Side-chain replacements in a nanobody against a SWIM-type domain-containing protein

The target was a SWIM-type domain-containing protein from Sulfolobaceae.

Target sequence: MIIITSINNNIVEGLVGARCAAGHYKVKIKINEFKIVDSECECGQKFCRHTVQLYLHYMRVKNNVNHHKTIG

Starting nanobody sequence: AVQLQASGGGFVQPGGSLRLSCAASGFTGSFSSDGWFRQAPGKEREFVSSILSSGGDPNYADSVKGRFTISRDNSKNTVYLQMNSLRAEDTATYYCAKSVLDPGYGFTDYWGQGTQVTVSS

Predicted structure:
């Protein structure tokens, strides 16, 4: 389960975890138009899989809003 | 070593179309972002478009949205930029780039040689 908790310009924060409250990691990524520039994760590892998961989720949400705003 | 070969540039009239290609070799797969940047004379290099190695989630600069489409062919390890409705301001050298994630360490960027796109009557 991935939950975006904040979007502020180029900074995205969220919760990334397997299945339960005890499995959540707080993740913060700084991005540009091309890649993740910096990251923080409660797991202690920079650019970890939780970082990538948050980024992919953010990109999908962003693209779905753009793709669904016009009746086709 | 990772090598990127950009091609497909040329001369085209306003309103015309071109398709750029970026073929990668020497790359062993992990999570990456593939993209296009451009630089016109006297200007800074600017972002044009990117696409994730996961097969989706393209991103576009506002100036090209609706006119340019980025895509991948994973079987050829090649990224494409379809450029339609070209304008004079699209004139630039176009560079492809690949940013490869090394978990724990970050992204390493690889750049192709540029291919010239000139939009002029």
């Amino acid at each position: 389960m991935i939950i975006i908790t904040s979007i502020n310009n180029n900074i995205v924060e969220g919760l990334v975890g397997a299945r339960c409250a005890a499995g959540h990691y707080k993740v913060k990524i700084k991005i540009n138009e091309f890649k993740i520039v910096d990251s923080e994760c409660e797991c202690g590892q920079k650019f970890c899989r939780h970082t990538v998961q948050l980024y992919l989720h953010y990109m999908r949400v962003k693209n779905n809003v753009n793709h669904h705003k016009t009746i086709g | 070593a990772v090598q990127l070969q950009a091609s497909g540039g040329g001369f085209v009239q306003p309103g015309g179309s071109l398709r750029l290609s970026c073929a990668a070799s020497g790359f062993t797969g992990s999570f990456s972002s593939d993209g296009w940047f451009r630089q016109a004379p006297g200007k800074e290099r600017e972002f044009v478009s990117s696409i994730l190695s996961s097969g989706g989630d393209p991103n576009y600069a506002d100036s090209v949205k609706g006119r340019f489409t980025i895509s991948r062919d994973n079987s050829k390890n090649t990224v494409y930029l379809q450029m339609n409705s070209l304008r004079a301001e699209d004139t630039a050298t176009y560079y492809c780039a690949k940013s490869v994630l090394d978990p724990g360490y970050g992204f390493t960027d690889y750049w192709g040689q540029g291919t010239q796109v000139t939009v002029s009557s």

All structures and outcomes described here were predicted by a model, and none was measured experimentally.

The starting nanobody served as the template for the first candidate, S99G+G106D in CDR3. S99 had rested against target F34, while G106 had only grazed target F47. Predicted affinity for the target worsened sharply. The complex could not be modelled reliably, but lost packing on F34 or a charge beside the F47 ring may have been responsible.

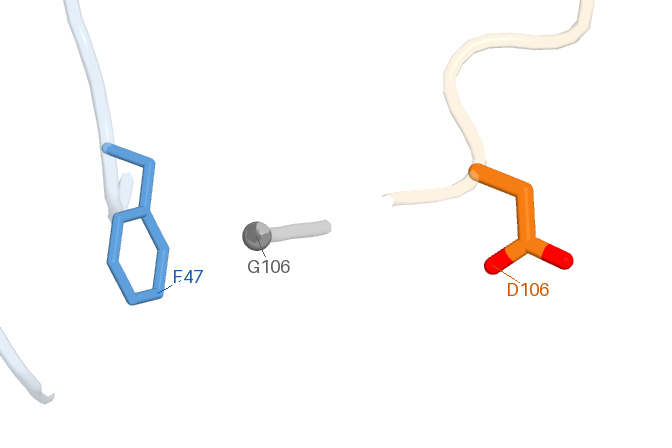
G106D laid onto the template's pose near target F47, with the old residue gray, the new one orange and the target blue. Only one of the repeated predictions is pictured each time, with dashes for its possible hydrogen bonds; the text goes by what most predictions agree on, which may be fewer bonds.

L101E+D109P replaced a CDR3 leucine that lay against target F47 and an aspartate that formed a salt bridge with target K35. Computed affinity was greatly diminished versus the template. No dependable binding geometry emerged. Either change could have been costly, since glutamate is a poor partner for an aromatic face and proline cannot pair with lysine's charge.

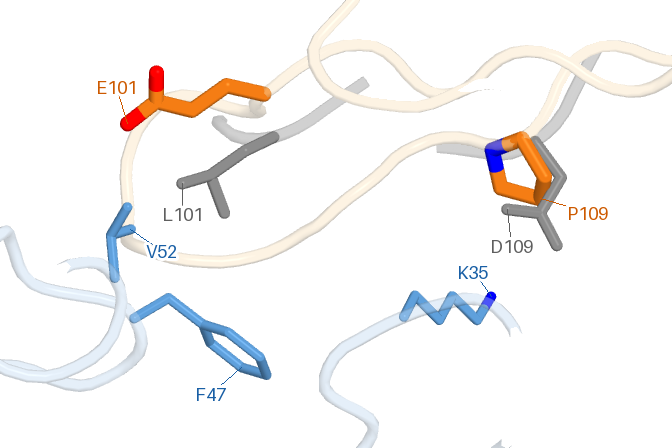
L101E+D109P on the template's pose, with target K35, F47 and V52.

In L52W+G106I, the original CDR2 leucine had packed against target Y55 and M59, and the glycine had skirted target F47. With these replacements, the complex was expected to be less stable. The new contacts were uncertain. Both residues gained bulk, so crowding was plausible at either site.

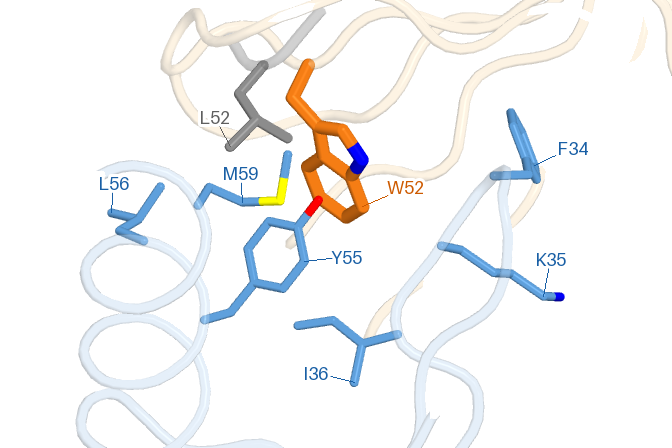
L52W among target F34, Y55, L56 and M59.

P103Y changed a CDR3 proline in faint contact with target Q45, K46 and F47. Placed in this template, it seemed highly unfavorable to predicted binding. The nanobody could not be positioned with confidence, and the proline's sparse contacts did not explain so large a loss.

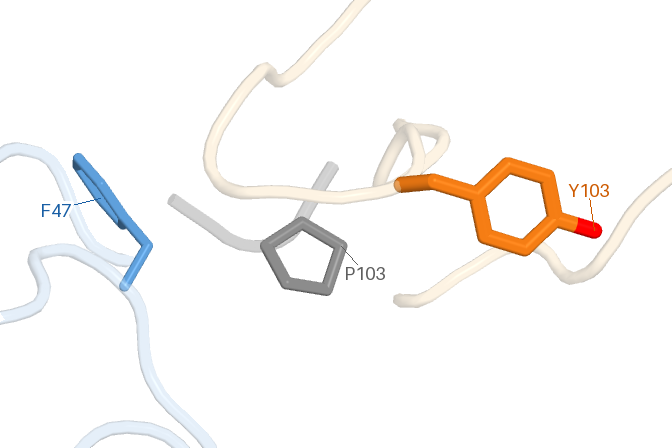
P103Y on the template's pose, beside target F47.

S33H+S50W replaced serines in CDR1 and CDR2 that both touched target F34. S33 had also hydrogen-bonded to that residue's backbone, and S50 to the backbone of target E33. Carrying the pair, the nanobody was predicted to bind far worse than the template. Its placement was unresolved, perhaps because two added rings could not fit around F34 together.

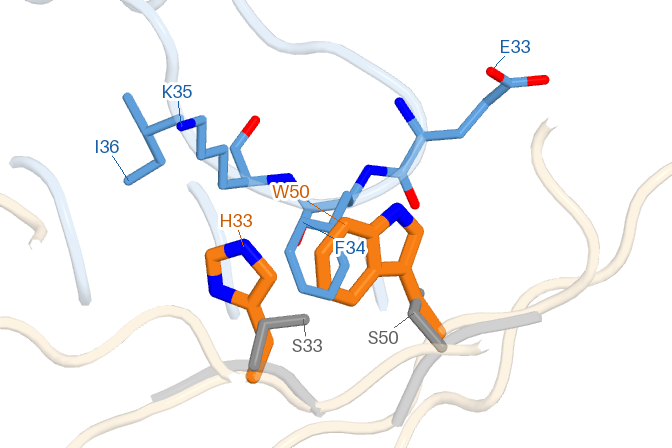
S33H+S50W on the template's pose, with target E33, F34, K35 and I36.

L52E+L101H exchanged the leucine against target Y55 and M59 and the leucine against target F47. In silico, affinity declined steeply relative to the template. No reliable structure resulted, but both positions had faced largely hydrophobic surfaces, which more polar side chains would probably cover less well.

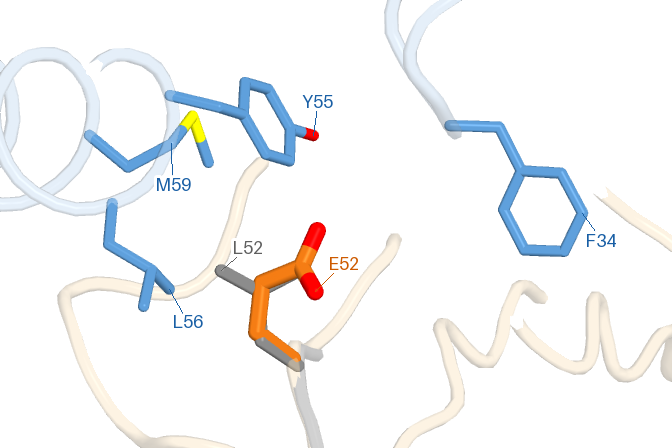
L52E on the template's pose, with target F34, Y55, L56 and M59.

A97T altered a CDR3 alanine whose methyl group met target F34. Modelled affinity for the target became much worse. Although the threonine's contacts could not be assigned, this lone replacement suggested that the space beside F34 had little tolerance for a branched side chain or an added hydroxyl.

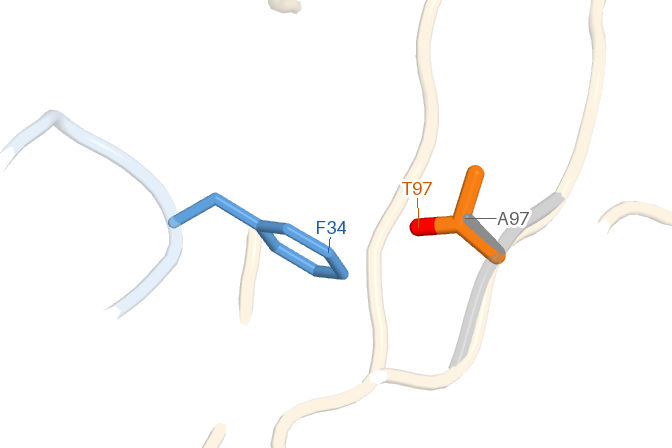
A97T on the template's pose, next to target F34.

K98M+D109Y changed a CDR3 lysine that scarcely reached target F34, along with the aspartate paired with target K35. Predicted affinity stood far below the template's. The binding arrangement was left uncertain. Losing the salt bridge was a reasonable explanation, though the lysine might also have supported the loop's shape.

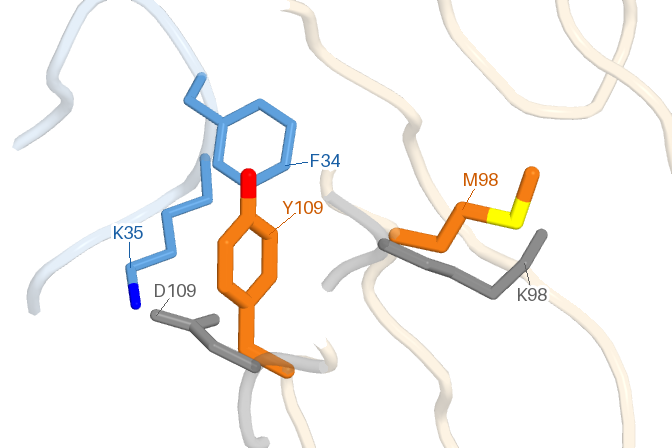
K98M+D109Y on the template's pose, with target F34 and K35.

A97F+F107L replaced the alanine against target F34 and a CDR3 phenylalanine lying across target K35, I36 and F47. Once the nanobody acquired both, the computed complex was much less stable. It gave no trustworthy contacts. A ring at position 97 may have crowded F34, while leucine at 107 may have covered too little surface.

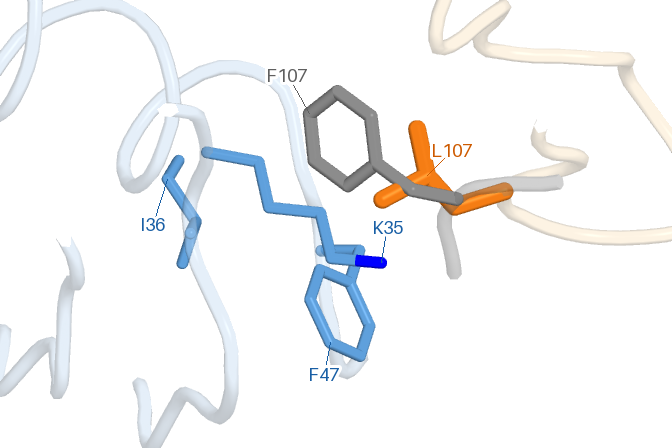
F107L on the template's pose, with target K35, I36 and F47.

L101I+Y105W involved two CDR3 neighbors of target F47, which the leucine had touched closely and the tyrosine only lightly. The pair appeared unfavorable to modelled binding. Without a dependable structure, the cause could have been either isoleucine's branching near the backbone or tryptophan's larger ring.

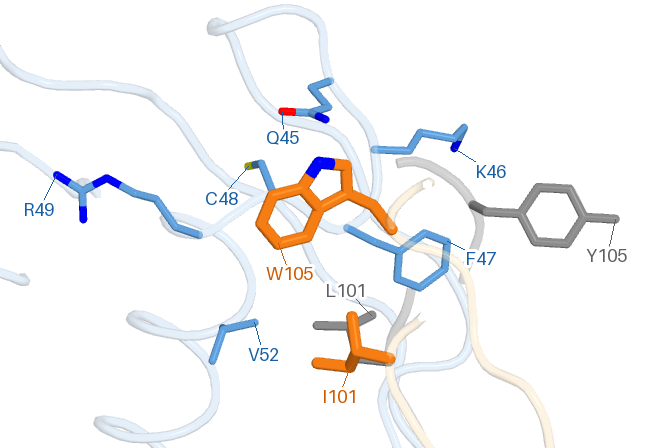
L101I+Y105W on the template's pose, with target Q45 through R49 and V52.

S33I replaced the serine that touched target F34 and hydrogen-bonded to its backbone. Carrying it, the nanobody was predicted to bind about as well as the template, which was kept. Isoleucine packed against target F34, K35 and Y55 but gave up the hydrogen bond. Elsewhere, binder S50 and P58 lost their hydrogen bonds to target E33 and N63, respectively, and binder L52 lost its packing on target Y55. Gains and losses apparently cancelled.

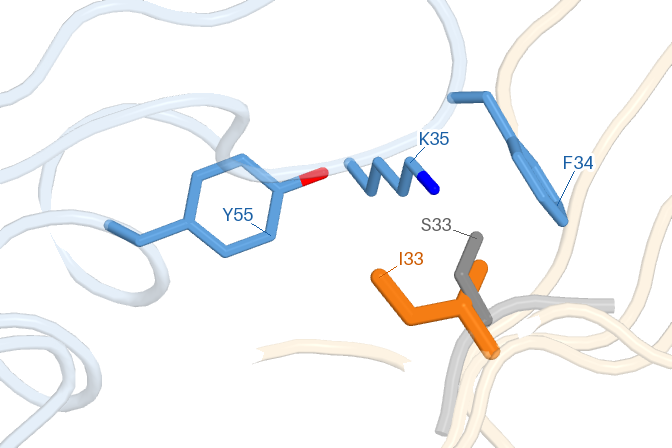
S33I with target F34, K35 and Y55.

F31V+D109E changed a CDR1 phenylalanine seated on the target's helical residues V52, Y55 and L56, together with the salt-bridge partner of target K35. The candidate's computed affinity fell far below the template's. No convincing complex was obtained. Valine may have been too small to span the patch, and glutamate, though still acidic, may have held its charge at an unsuitable distance.

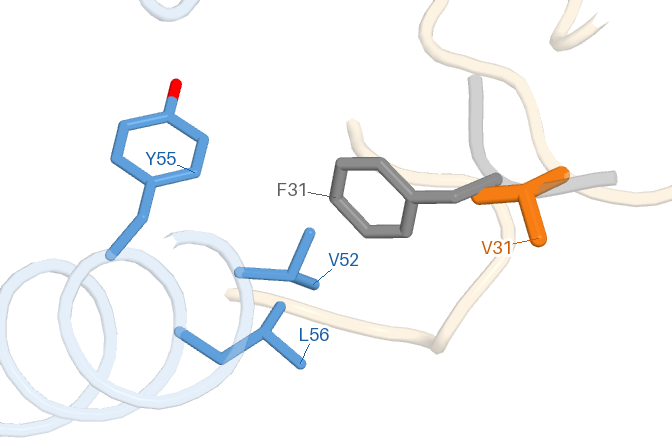
F31V on the template's pose, with target V52, Y55 and L56.

A97L+F107L again altered the alanine beside target F34 and the ring against target K35, I36 and F47. Predicted affinity worsened greatly. The new contacts were unresolved. Every larger residue tried at position 97 had accompanied a large loss, consistent with a tight space, although the contribution of F107L could not be separated.

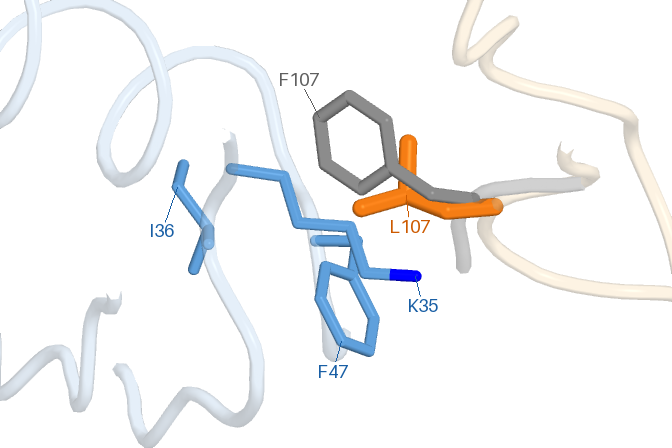
F107L laid onto the template's pose beside target K35, I36 and F47.

L52W+F107W put tryptophans in place of the leucine on target Y55 and M59 and the phenylalanine on target K35, I36 and F47. Modelled affinity was diminished versus the template. Neither ring could be located with confidence, and one or both may have exceeded the available room.

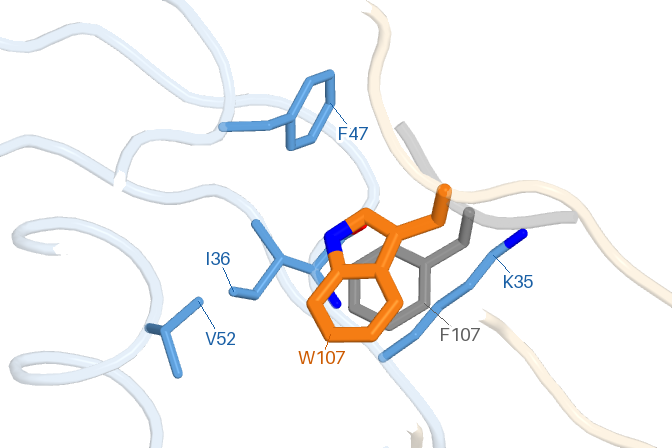
F107W with target K35, I36, F47 and V52.

D34M+P58T replaced a CDR1 aspartate at the fringe of target F34 and a CDR2 proline whose backbone hydrogen-bonded to target N63. With this pair, the complex was expected to be more stable, and the candidate became the template. M34 still hardly touched target F34, and T58 only brushed target M59, K62 and N63, without the hydrogen bond. Binder N59 gained packing against target E33. These contacts explained little, so either replacement may have acted indirectly through loop shape.

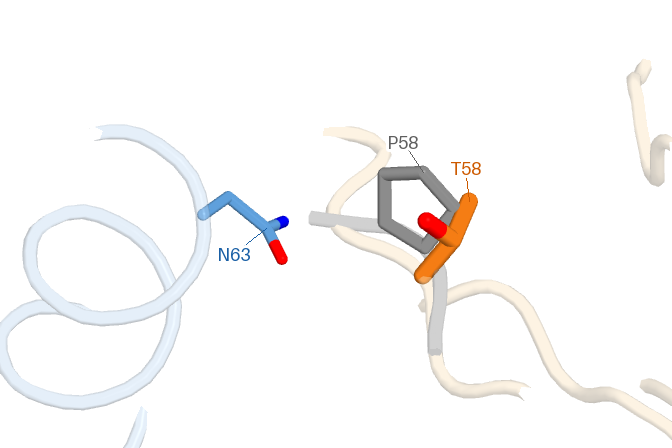
P58T near target N63.

S33M+P103Y changed the serine that packed and hydrogen-bonded at target F34 and the proline that now grazed target K46 and F47. In the new template, the pair seemed favorable to predicted binding, and both replacements were carried forward. M33 packed against target F34 and K35 without the hydrogen bond, while Y103 reached target C48, R49 and V52. Binder G104 gained a backbone hydrogen bond with target F47, and binder N59 lost its packing on target E33. Broader packing probably helped. However, P103Y alone had fared very poorly in the starting nanobody, so its accommodation may have depended on M33, on D34M+P58T, or on both.

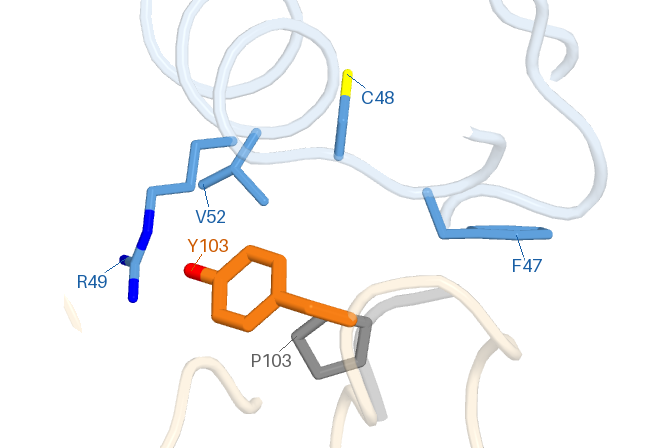
P103Y with target F47, C48, R49 and V52.

T58S+S99Y exchanged a threonine in light contact with target M59 and N63 and the serine against target F34. Carrying both, the nanobody was predicted to bind far worse than the template. No reliable arrangement was found. Candidates with glycine or tyrosine at position 99 had both lost heavily, suggesting that serine's size suited the site, though neither replacement was tested alone.

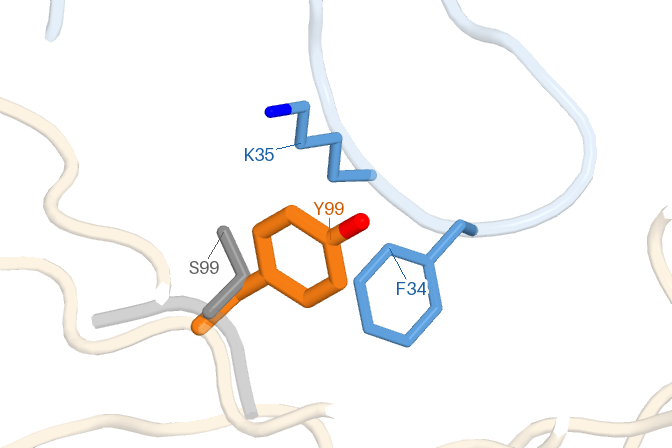
S99Y on the template's pose, with target F34 and K35.

S54V replaced a CDR2 serine that made only marginal contact with target L56 in this template. In silico, affinity improved, and the candidate became the template. Valine packed against L56, while nearby binder D57 gained packing and a salt bridge with target R60. A small hydrophobic side chain probably matched the leucine better than a hydroxyl had, and may have steadied CDR2 against the helix.

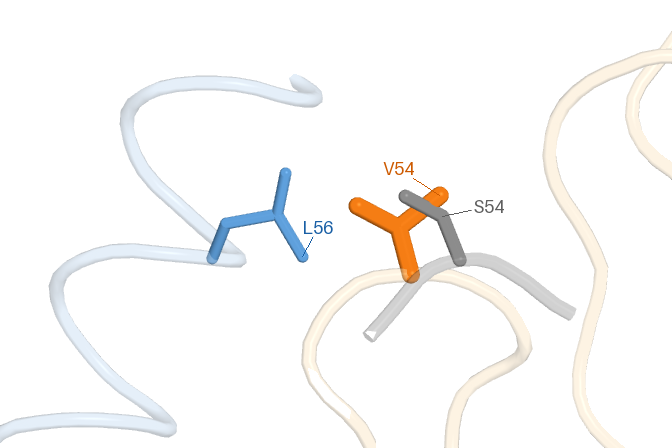
S54V beside target L56.

G106I changed the CDR3 glycine at the edge of target F47. Computed affinity for the target worsened severely, and the template was retained. The isoleucine's contacts were uncertain. As in the earlier candidates that replaced this glycine, the loop may have lacked room for a side chain or needed a backbone conformation that glycine adopts most easily.

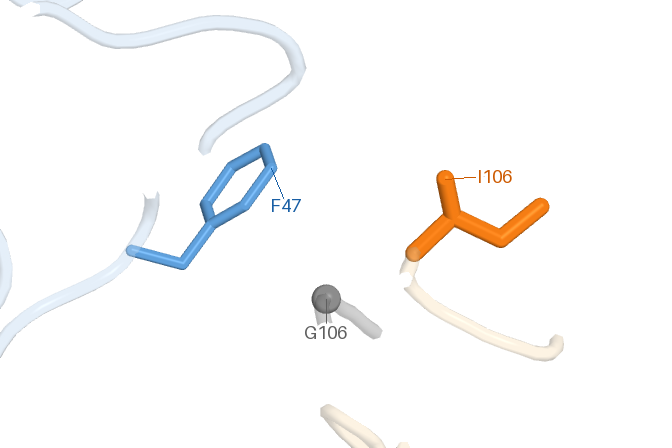
G106I beside target F47.

The best design overall carried S33M+D34M+S54V+P58T+P103Y. It was predicted to bind far better than the starting nanobody, and its interface was modelled with confidence.

Final nanobody sequence: AVQLQASGGGFVQPGGSLRLSCAASGFTGSFSMMGWFRQAPGKEREFVSSILSVGGDTNYADSVKGRFTISRDNSKNTVYLQMNSLRAEDTATYYCAKSVLDYGYGFTDYWGQGTQVTVSS

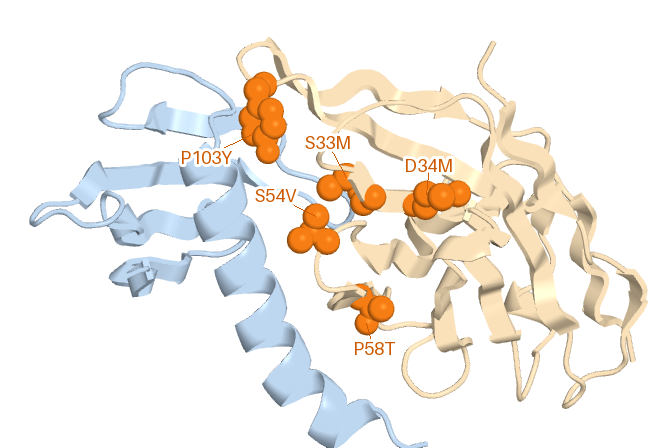
The whole final complex, with the target pale blue, the binder pale orange and the side chains that differ from the start as orange spheres.

The predictions favored a binder that fitted closely around target F34. Small side chains at binder S50, A97 and S99 met that ring, alongside the binder's framework aromatics F37 and F47, which were never varied. Binder position 33 accepted a larger aliphatic side chain, with methionine in the best design. Along the target's helical surface, the favored binder presented aromatic F31 and moderately sized hydrophobic L52 and V54. Beside them, binder D57 paired with target R60, binder T58 hydrogen-bonded to target N63, and binder N59 to target E33 and K62.

In CDR3, the predictions favored hydrophobic L101 and F107 against target F47, aspartate at 109 opposite target K35, and glycine at 106, with the G104 backbone bonded to target K46 and F47. Tyrosine at 103 extended the interface, but only in the company of other replacements. The clearest changes to avoid were added bulk at binder positions 97 and 106. Paired replacements also argued, less directly, against polar residues at 52 and 101, tryptophan at 50, 52 or 107, resizing S99, shrinking F31 or F107, and giving up the salt bridge to target K35.